# Designing a minibinder for a phosphotransferase EIIA protein

The target is phosphoenolpyruvate-dependent sugar phosphotransferase system EIIA 2, from unclassified Candidatus Hydrogenedentes.

Target sequence: MNRLPDIIAERFPQLNLLIAYPALMEYAPPSEYEIPDRTSQHMILPVTLDQAVPLDMALQTMAARLSDGDAQRNDIMKLLRQAAADYPVELVPGIVMLHAHSDSVESTTILVGAGGAGWSFPGVETPAGTILALISPRSNSPEVHLAALSQLARACREGEFTRVIREPMSAEDIAGVLKTAIRKAIPDGNAEA

Starting binder: SLKKKNLELLKFLIERADGSLKKSLERAYKKVKEAKENEDSEDYIYYFTPTIVILLFIYLANQ

Backbone model:
Amino acid sequence: MNRLPDIIAERFPQLNLLIAYPALMEYAPPSEYEIPDRTSQHMILPVTLDQAVPLDMALQTMAARLSDGDAQRNDIMKLLRQAAADYPVELVPGIVMLHAHSDSVESTTILVGAGGAGWSFPGVETPAGTILALISPRSNSPEVHLAALSQLARACREGEFTRVIREPMSAEDIAGVLKTAIRKAIPDGNAEA
Amino acid sequence: SLKKKNLELLKFLIERADGSLKKSLERAYKKVKEAKENEDSEDYIYYFTPTIVILLFIYLANQ
């Protein structure tokens, strides 16, 4: 064993990476976040953002995509606002990932907010006009949530995706490329010996 | 404790990171240090620990 991720997992067992880490670094079936519909295991929803609005308005637009009413929208908005203030993650320059748990989703959902002019996030050097929000139901285990986050992060750091986001793209186009990249990370059946 | 273990990991990563990732790790360190240690591990399991693991993934991908 000479891979740096495995060395760190041995040094820091509190990360519980033996369960989730294969999904992060190598191909492994993410069995614990499975939903019944295998062709849409993650919902990936595009959201066009207005270039001229502040971040708070962009987050409201994203929250509205998932909600059927004011209570659900306000709950999702609170979680996104908290994530944006407390633990935003720059996946690559120009793309910030947010994550949360909410009972307002029935399955892991990725909102692809795109088209923004670029907002500053705490601890993030590059302003980001693309916001990827991964929201899991609270019924999902932490390992399922982490596996989904890892698949999203891996997809966004893949070279073709990184090249594509340098150019103007619609939220729908970004969501399509992302869906393909994440689907490749989830095997249909790998019984080949 | 999970808080102490996460602070040790964050310190380890901060010493080795630079740029925007270092700033993100320093912010996570402050947030975890300021968090009250409690028996309700939901904040650590669902919010802090996944964030720290993704920052670790970014660190490793940058190596």

The structures and binding effects described here may be plausible, but all are computed predictions, not measurements.

## The first and third helices

Q: What happens when the binder has lysine in place of Leu2, phenylalanine in place of Leu9 and alanine in place of Pro50?

A: Binding is predicted to diminish sharply, so the starting design remains the current lead. Originally, Leu2 touches target Gln14, Leu9 meets target Phe12 and Leu15, and Pro50 rests against target His99 and His145. The variant has no reliable bound position, and no single substitution can be blamed.

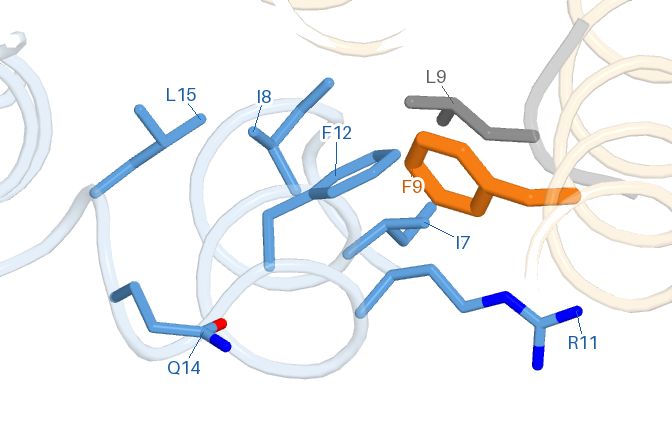
Phenylalanine (orange) in place of Leu9 (gray), with target residues including Phe12 and Leu15 in blue. Dashes in these pictures mark polar contacts in a single prediction; some don't hold up in repeat predictions, and the text doesn't count them.

Q: What about arginine in place of Pro50, glutamate in place of Ala61 and tyrosine in place of Asn62?

A: The predicted loss is large, and the variant is dropped. In the current lead, Ala61 touches target Arg157 and Asn62 hydrogen-bonds to it. Again the binder cannot be placed confidently. Both variants remove Pro50, but neither isolates its role.

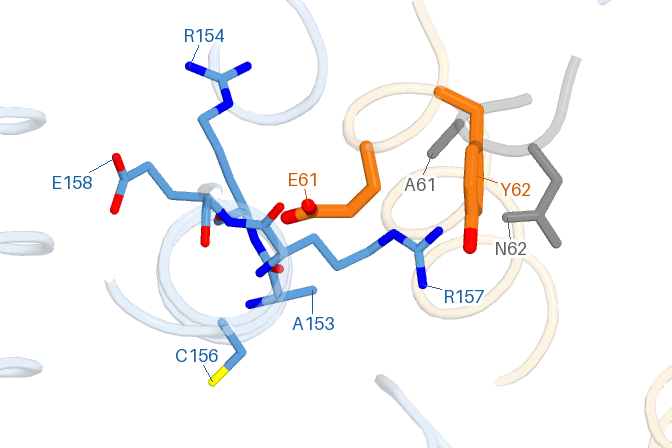
Glutamate in place of Ala61 and tyrosine in place of Asn62, overlaid on the earlier pose near target Arg154 and Arg157.

Q: How does aspartate in place of Asn62 fare alone?

A: It is predicted to boost binding and gives a new current lead. At the third helix's end, the hydrogen bond to target Arg157 becomes a salt bridge. Adding negative charge at nearly the same size probably suits this positive partner, although the binder also shifts.

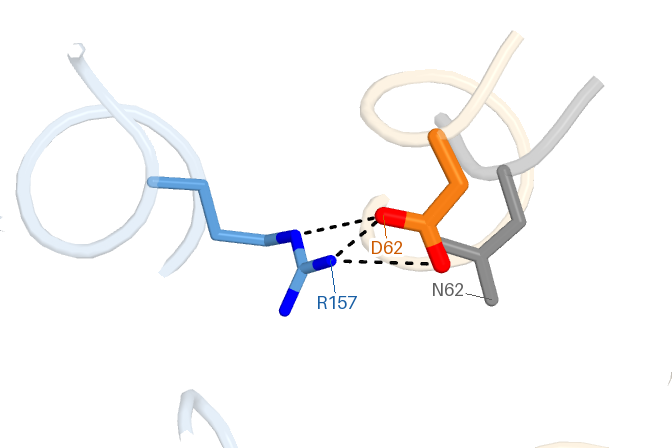
Aspartate in place of Asn62, beside target Arg157.

## Around target His101 and Tyr87

Q: What does arginine in place of Tyr46 do?

A: The complex is predicted to be stabilized, and the substitution is kept. On the third helix, Tyr46 lies against target His101 and Arg138. In a shifted pose, arginine retains the His101 contact and hydrogen-bonds to it and to the target backbone at Arg138 and Asn140. Its reach and multiple donors seem to outweigh the nearby positive charge of Arg138.

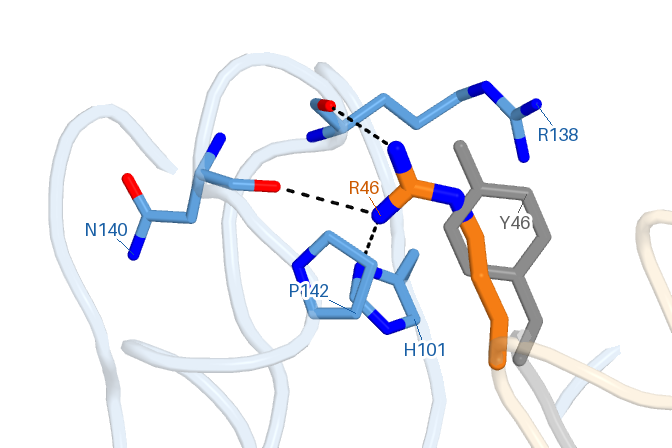
Arginine in place of Tyr46, with target His101, Arg138, Asn140 and Pro142.

Q: And tyrosine in place of Phe48?

A: Predicted binding is essentially unchanged, so Phe48 stays. Phenylalanine only grazes target Tyr87, and tyrosine merely brushes that residue and target Asp86, apparently giving the added hydroxyl little to do.

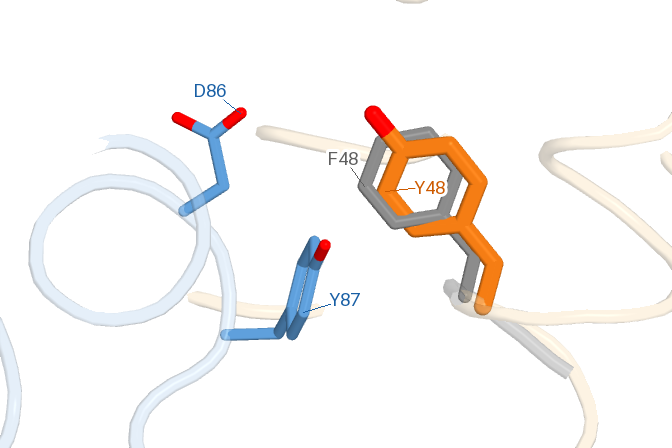
Tyrosine in place of Phe48, near target Asp86 and Tyr87.

Q: What follows from histidine in place of Arg46?

A: A predicted loss, so arginine remains. Histidine still touches and hydrogen-bonds to target His101, but the bonds to the target backbone at Arg138 and Asn140 disappear. It is probably too short to span both sites.

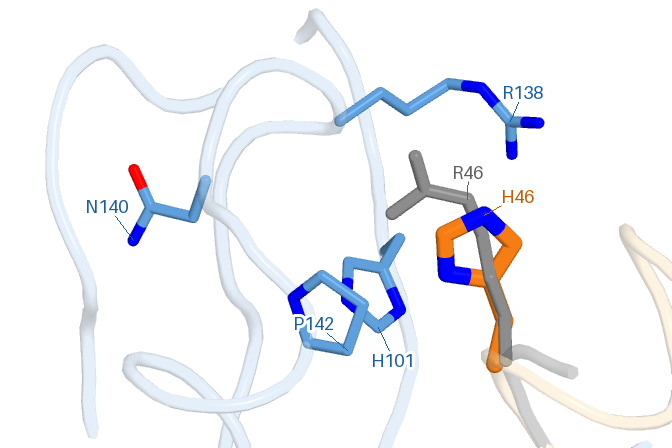
Histidine in place of Arg46, with target His101, Arg138 and Asn140.

Q: How do tyrosine in place of Arg16, lysine in place of Tyr47 and valine in place of Ile58 fare together?

A: They bring a predicted gain, and this variant becomes the current lead. Where Arg16 has no stable partner, Tyr16 meets target Leu4 and Ile7. Lys47 preserves contact with target Tyr87 and Ala100 and adds His99, while Val58, like isoleucine, touches target Leu91. The binder shifts, bringing its Tyr44 against target Gln82 and Asp86. Covering more hydrophobic surface may help, but the credit cannot be divided.

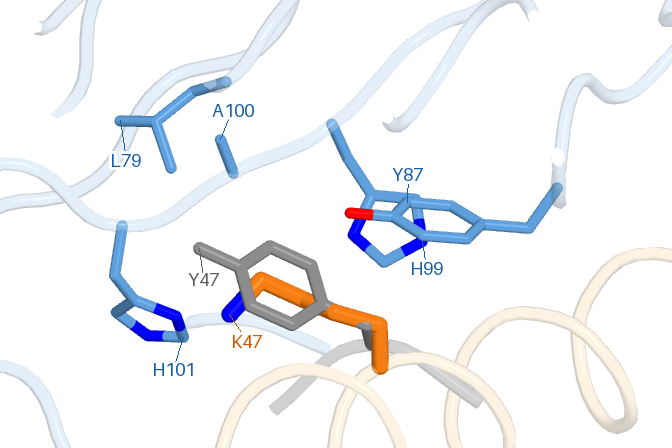
Lysine in place of Tyr47, with target Tyr87, His99 and Ala100.

## The third helix's hydrophobic face

Q: What comes of tyrosine in place of Phe48, valine in place of Ile54 and tyrosine in place of Phe57?

A: They are predicted to destabilize the complex greatly and are discarded. Position 48 loses target Tyr87, and position 57 loses target Pro22. Val54 retains target Met97 and Leu149 but no longer reaches Ala153, so the smaller side chain may leave a gap. Binder Tyr44 also loses its partners, further clouding the cause.

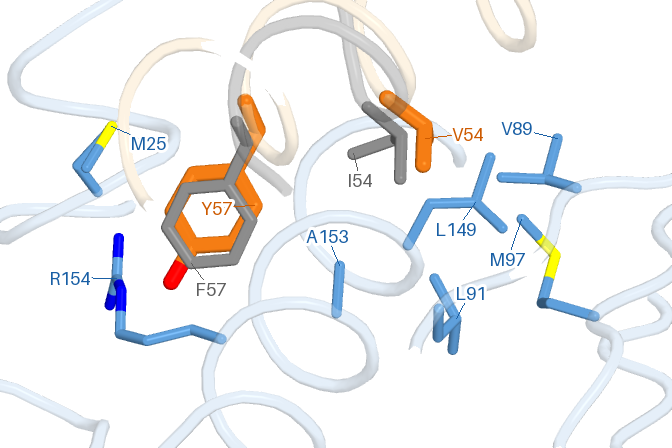
Valine in place of Ile54 and tyrosine in place of Phe57, with target Met97, Leu149, Ala153 and Arg154.

## Around target Phe12, Gln14 and Leu15

Q: What is the effect of threonine in place of Asn6?

A: A large predicted loss leaves the current lead as it is. Asn6 makes no lasting target contact, and the variant has no dependable pose, so contacts do not explain this result.

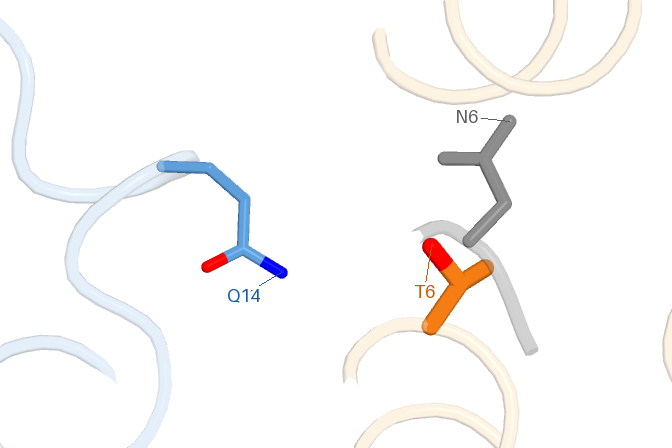
Threonine in place of Asn6, with target Gln14.

Q: How about glutamate in place of Lys5?

A: It is predicted to diminish binding greatly and is not kept. On the first helix, Lys5 has no consistent partner, whereas glutamate touches target Gln14 and Leu15. Binder Tyr44 meanwhile loses target Gln82 and Asp86. A new local contact need not improve the whole interface.

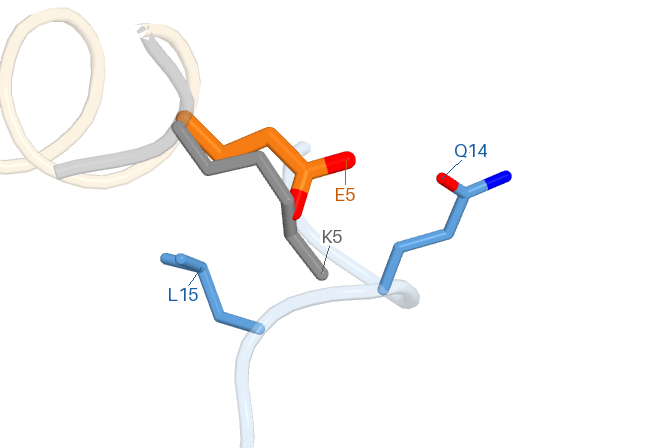
Glutamate in place of Lys5 near target Gln14 and Leu15, with the old binder overlaid on the new pose.

Q: What if glutamate in place of Lys5 comes with phenylalanine in place of Thr49 and tyrosine in place of Phe57?

A: The predicted loss is again large, and the current lead stands. Glu5 touches target Gln14, and Phe49 settles against target Leu15 and Leu18, where threonine only skims Leu15. Position 57 loses target Pro22, and binder Tyr44 disengages. Glu5 is a plausible culprit, given its effect alone.

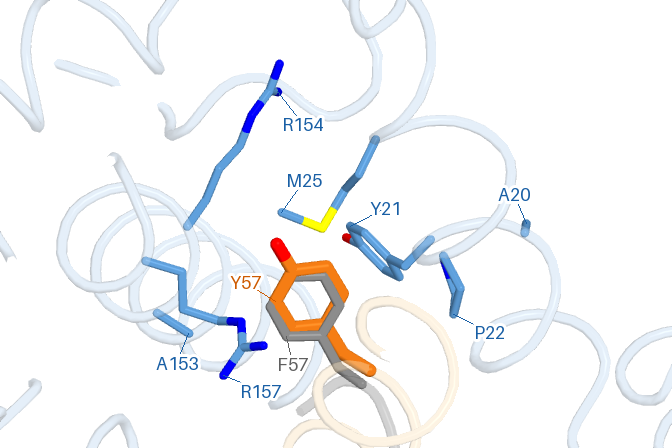
Tyrosine in place of Phe57, with target Pro22, Ala153 and Arg154.

Q: What happens with proline in place of Glu8?

A: This is predicted to destabilize the complex severely, so Glu8 stays. Proline sits against target Phe12, which glutamate hardly reaches, while binder Tyr44 loses its contacts. Proline lacks the backbone hydrogen used in helical bonding and may disturb the first helix.

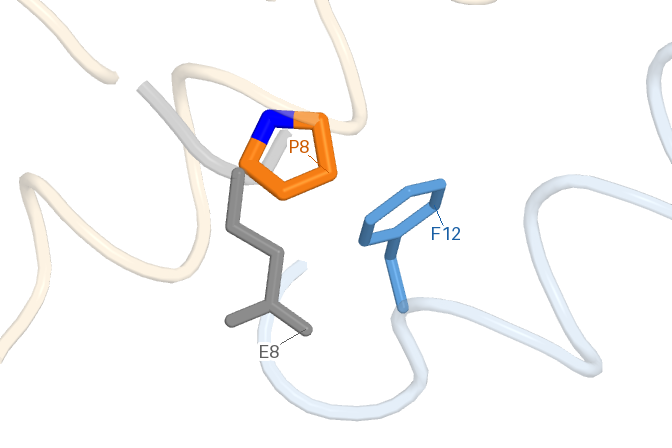
Proline in place of Glu8, beside target Phe12.

Q: What about isoleucine in place of Ala28, lysine in place of Ile45 and phenylalanine in place of Thr49?

A: Together they are predicted to boost binding, and all enter the current lead. Positions 28 and 45, previously without steady partners, now brush target Asp86 and rest on target Pro142, respectively. Phe49 makes fuller contact with target Leu15, a plausible hydrophobic match, though no substitution is isolated. As the pose shifts, binder Arg46 regains its hydrogen bond to target His101. Binder Tyr44 disengages here too, so its contacts appear dispensable.

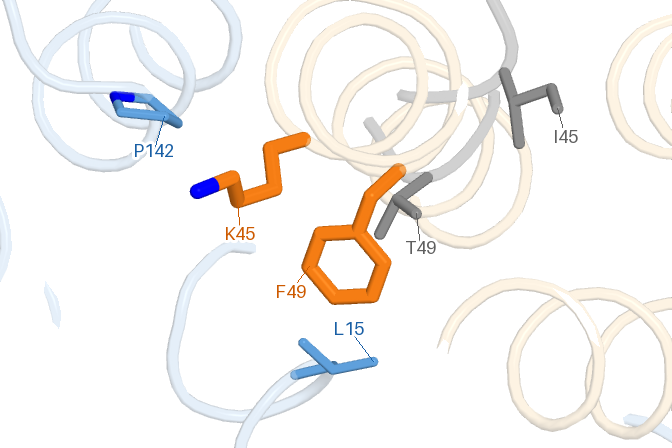
Phenylalanine in place of Thr49 and lysine in place of Ile45, with target Leu15 and Pro142.

## Along the third helix

Q: How does the binder fare with lysine in place of Phe48, histidine in place of Phe49 and tryptophan in place of Tyr59?

A: It suffers a large predicted loss, and none is kept. Lys48 leaves target Tyr87, and His49 scarcely reaches target Leu15. Trp59 retains target Leu4 but loses contact with Pro5 and the hydrogen bond to Asn2. Poorer hydrophobic packing and the missing hydroxyl could both contribute.

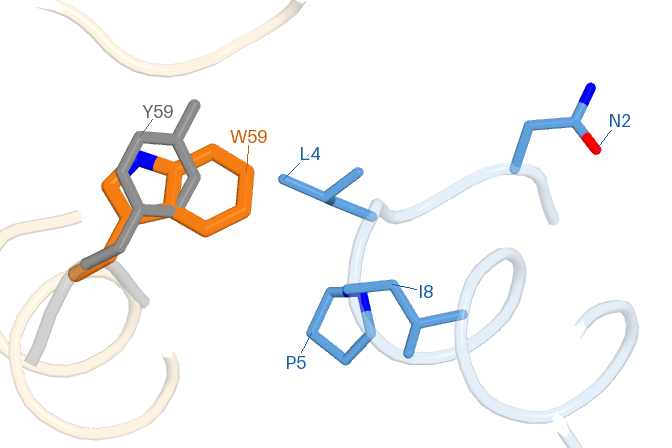
Tryptophan in place of Tyr59, with target Asn2, Leu4 and Pro5.

Q: What results from arginine in place of Tyr16, lysine in place of Arg46 and tyrosine in place of Lys47?

A: Binding is predicted to diminish, so the current lead holds. Arg16 gives up target Arg3 and Ile7 and lies near the like-charged target Arg11. Lys46 touches target His101 but makes none of arginine's hydrogen bonds. Tyr47 keeps target Tyr87 but loses hydrogen bonds to Gln82 and His99. Any of these might matter.

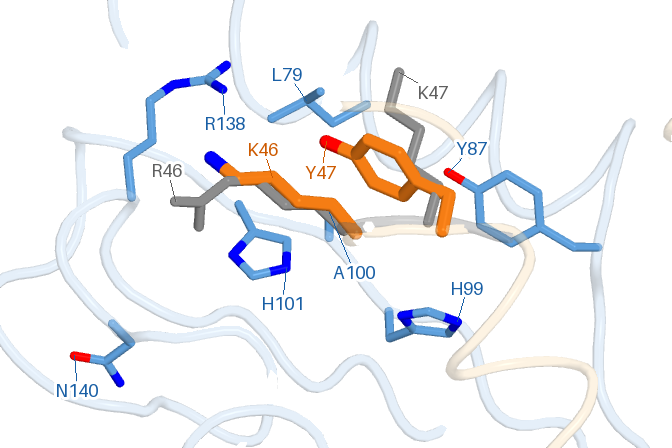
Lysine in place of Arg46 and tyrosine in place of Lys47, with target Tyr87, His101, Arg138 and Asn140.

Q: What does tyrosine in place of Phe57 do alone?

A: Predicted binding stays about level, and Phe57 is retained. Both rings contact target Ala153 and Arg154, though tyrosine loses Ile19 and Arg157. This suggests that the earlier losses involving Tyr57 owe more to its companion substitutions, although the surrounding sequence differs.

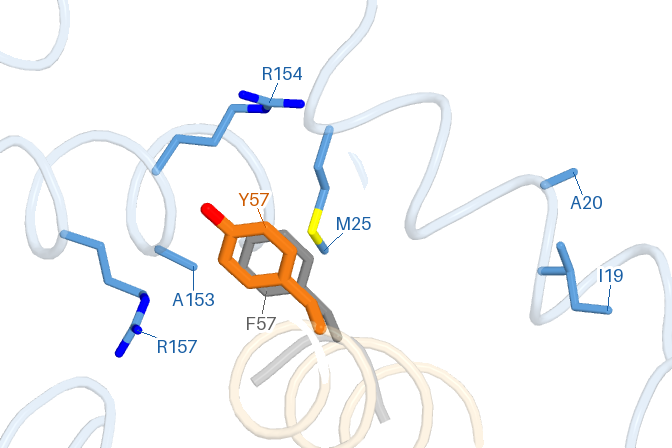
Tyrosine in place of Phe57, with target Ile19, Ala153, Arg154 and Arg157.

## The whole interface

The best design overall: SLKKKNLELLKFLIEYADGSLKKSLERIYKKVKEAKENEDSEDYKRKFFPTIVILLFVYLADQ

It carries Tyr16, Ile28, Lys45, Arg46, Lys47, Phe49, Val58 and Asp62, for a large predicted gain over the start.

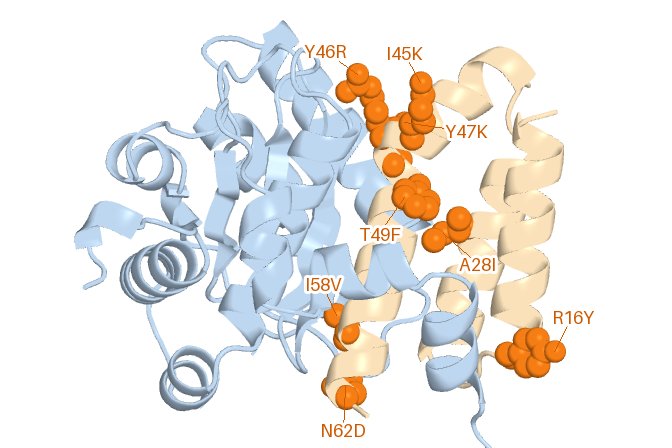
The final complex, with the target pale blue, the binder pale orange and substituted side chains as orange spheres.

The predictions favor a third helix with polar anchors flanking a hydrophobic face. Single substitutions give the clearest evidence: position 62 suits a negative side chain facing target Arg157, and position 46 suits arginine, which can hydrogen-bond to both target His101 and the nearby target backbone.

Between these anchors, the favored design sets Phe48 against target Tyr87, Phe49 against target Leu15, Ile54 against target Met97 and Leu149, and an aromatic ring at 57 against target Ala153. Binder Tyr16 and Tyr59 cover the target's N-terminal region, while Lys47 combines packing with hydrogen bonds. Most of these preferences come from grouped substitutions and are less certain.

The predictions disfavor histidine at binder position 46 and, more tentatively, shrinking Ile54 or putting lysine and histidine at 48 and 49. They also argue against glutamate at 5, threonine at 6 and proline at 8, even though the first-helix residues they replace make little contact with the target.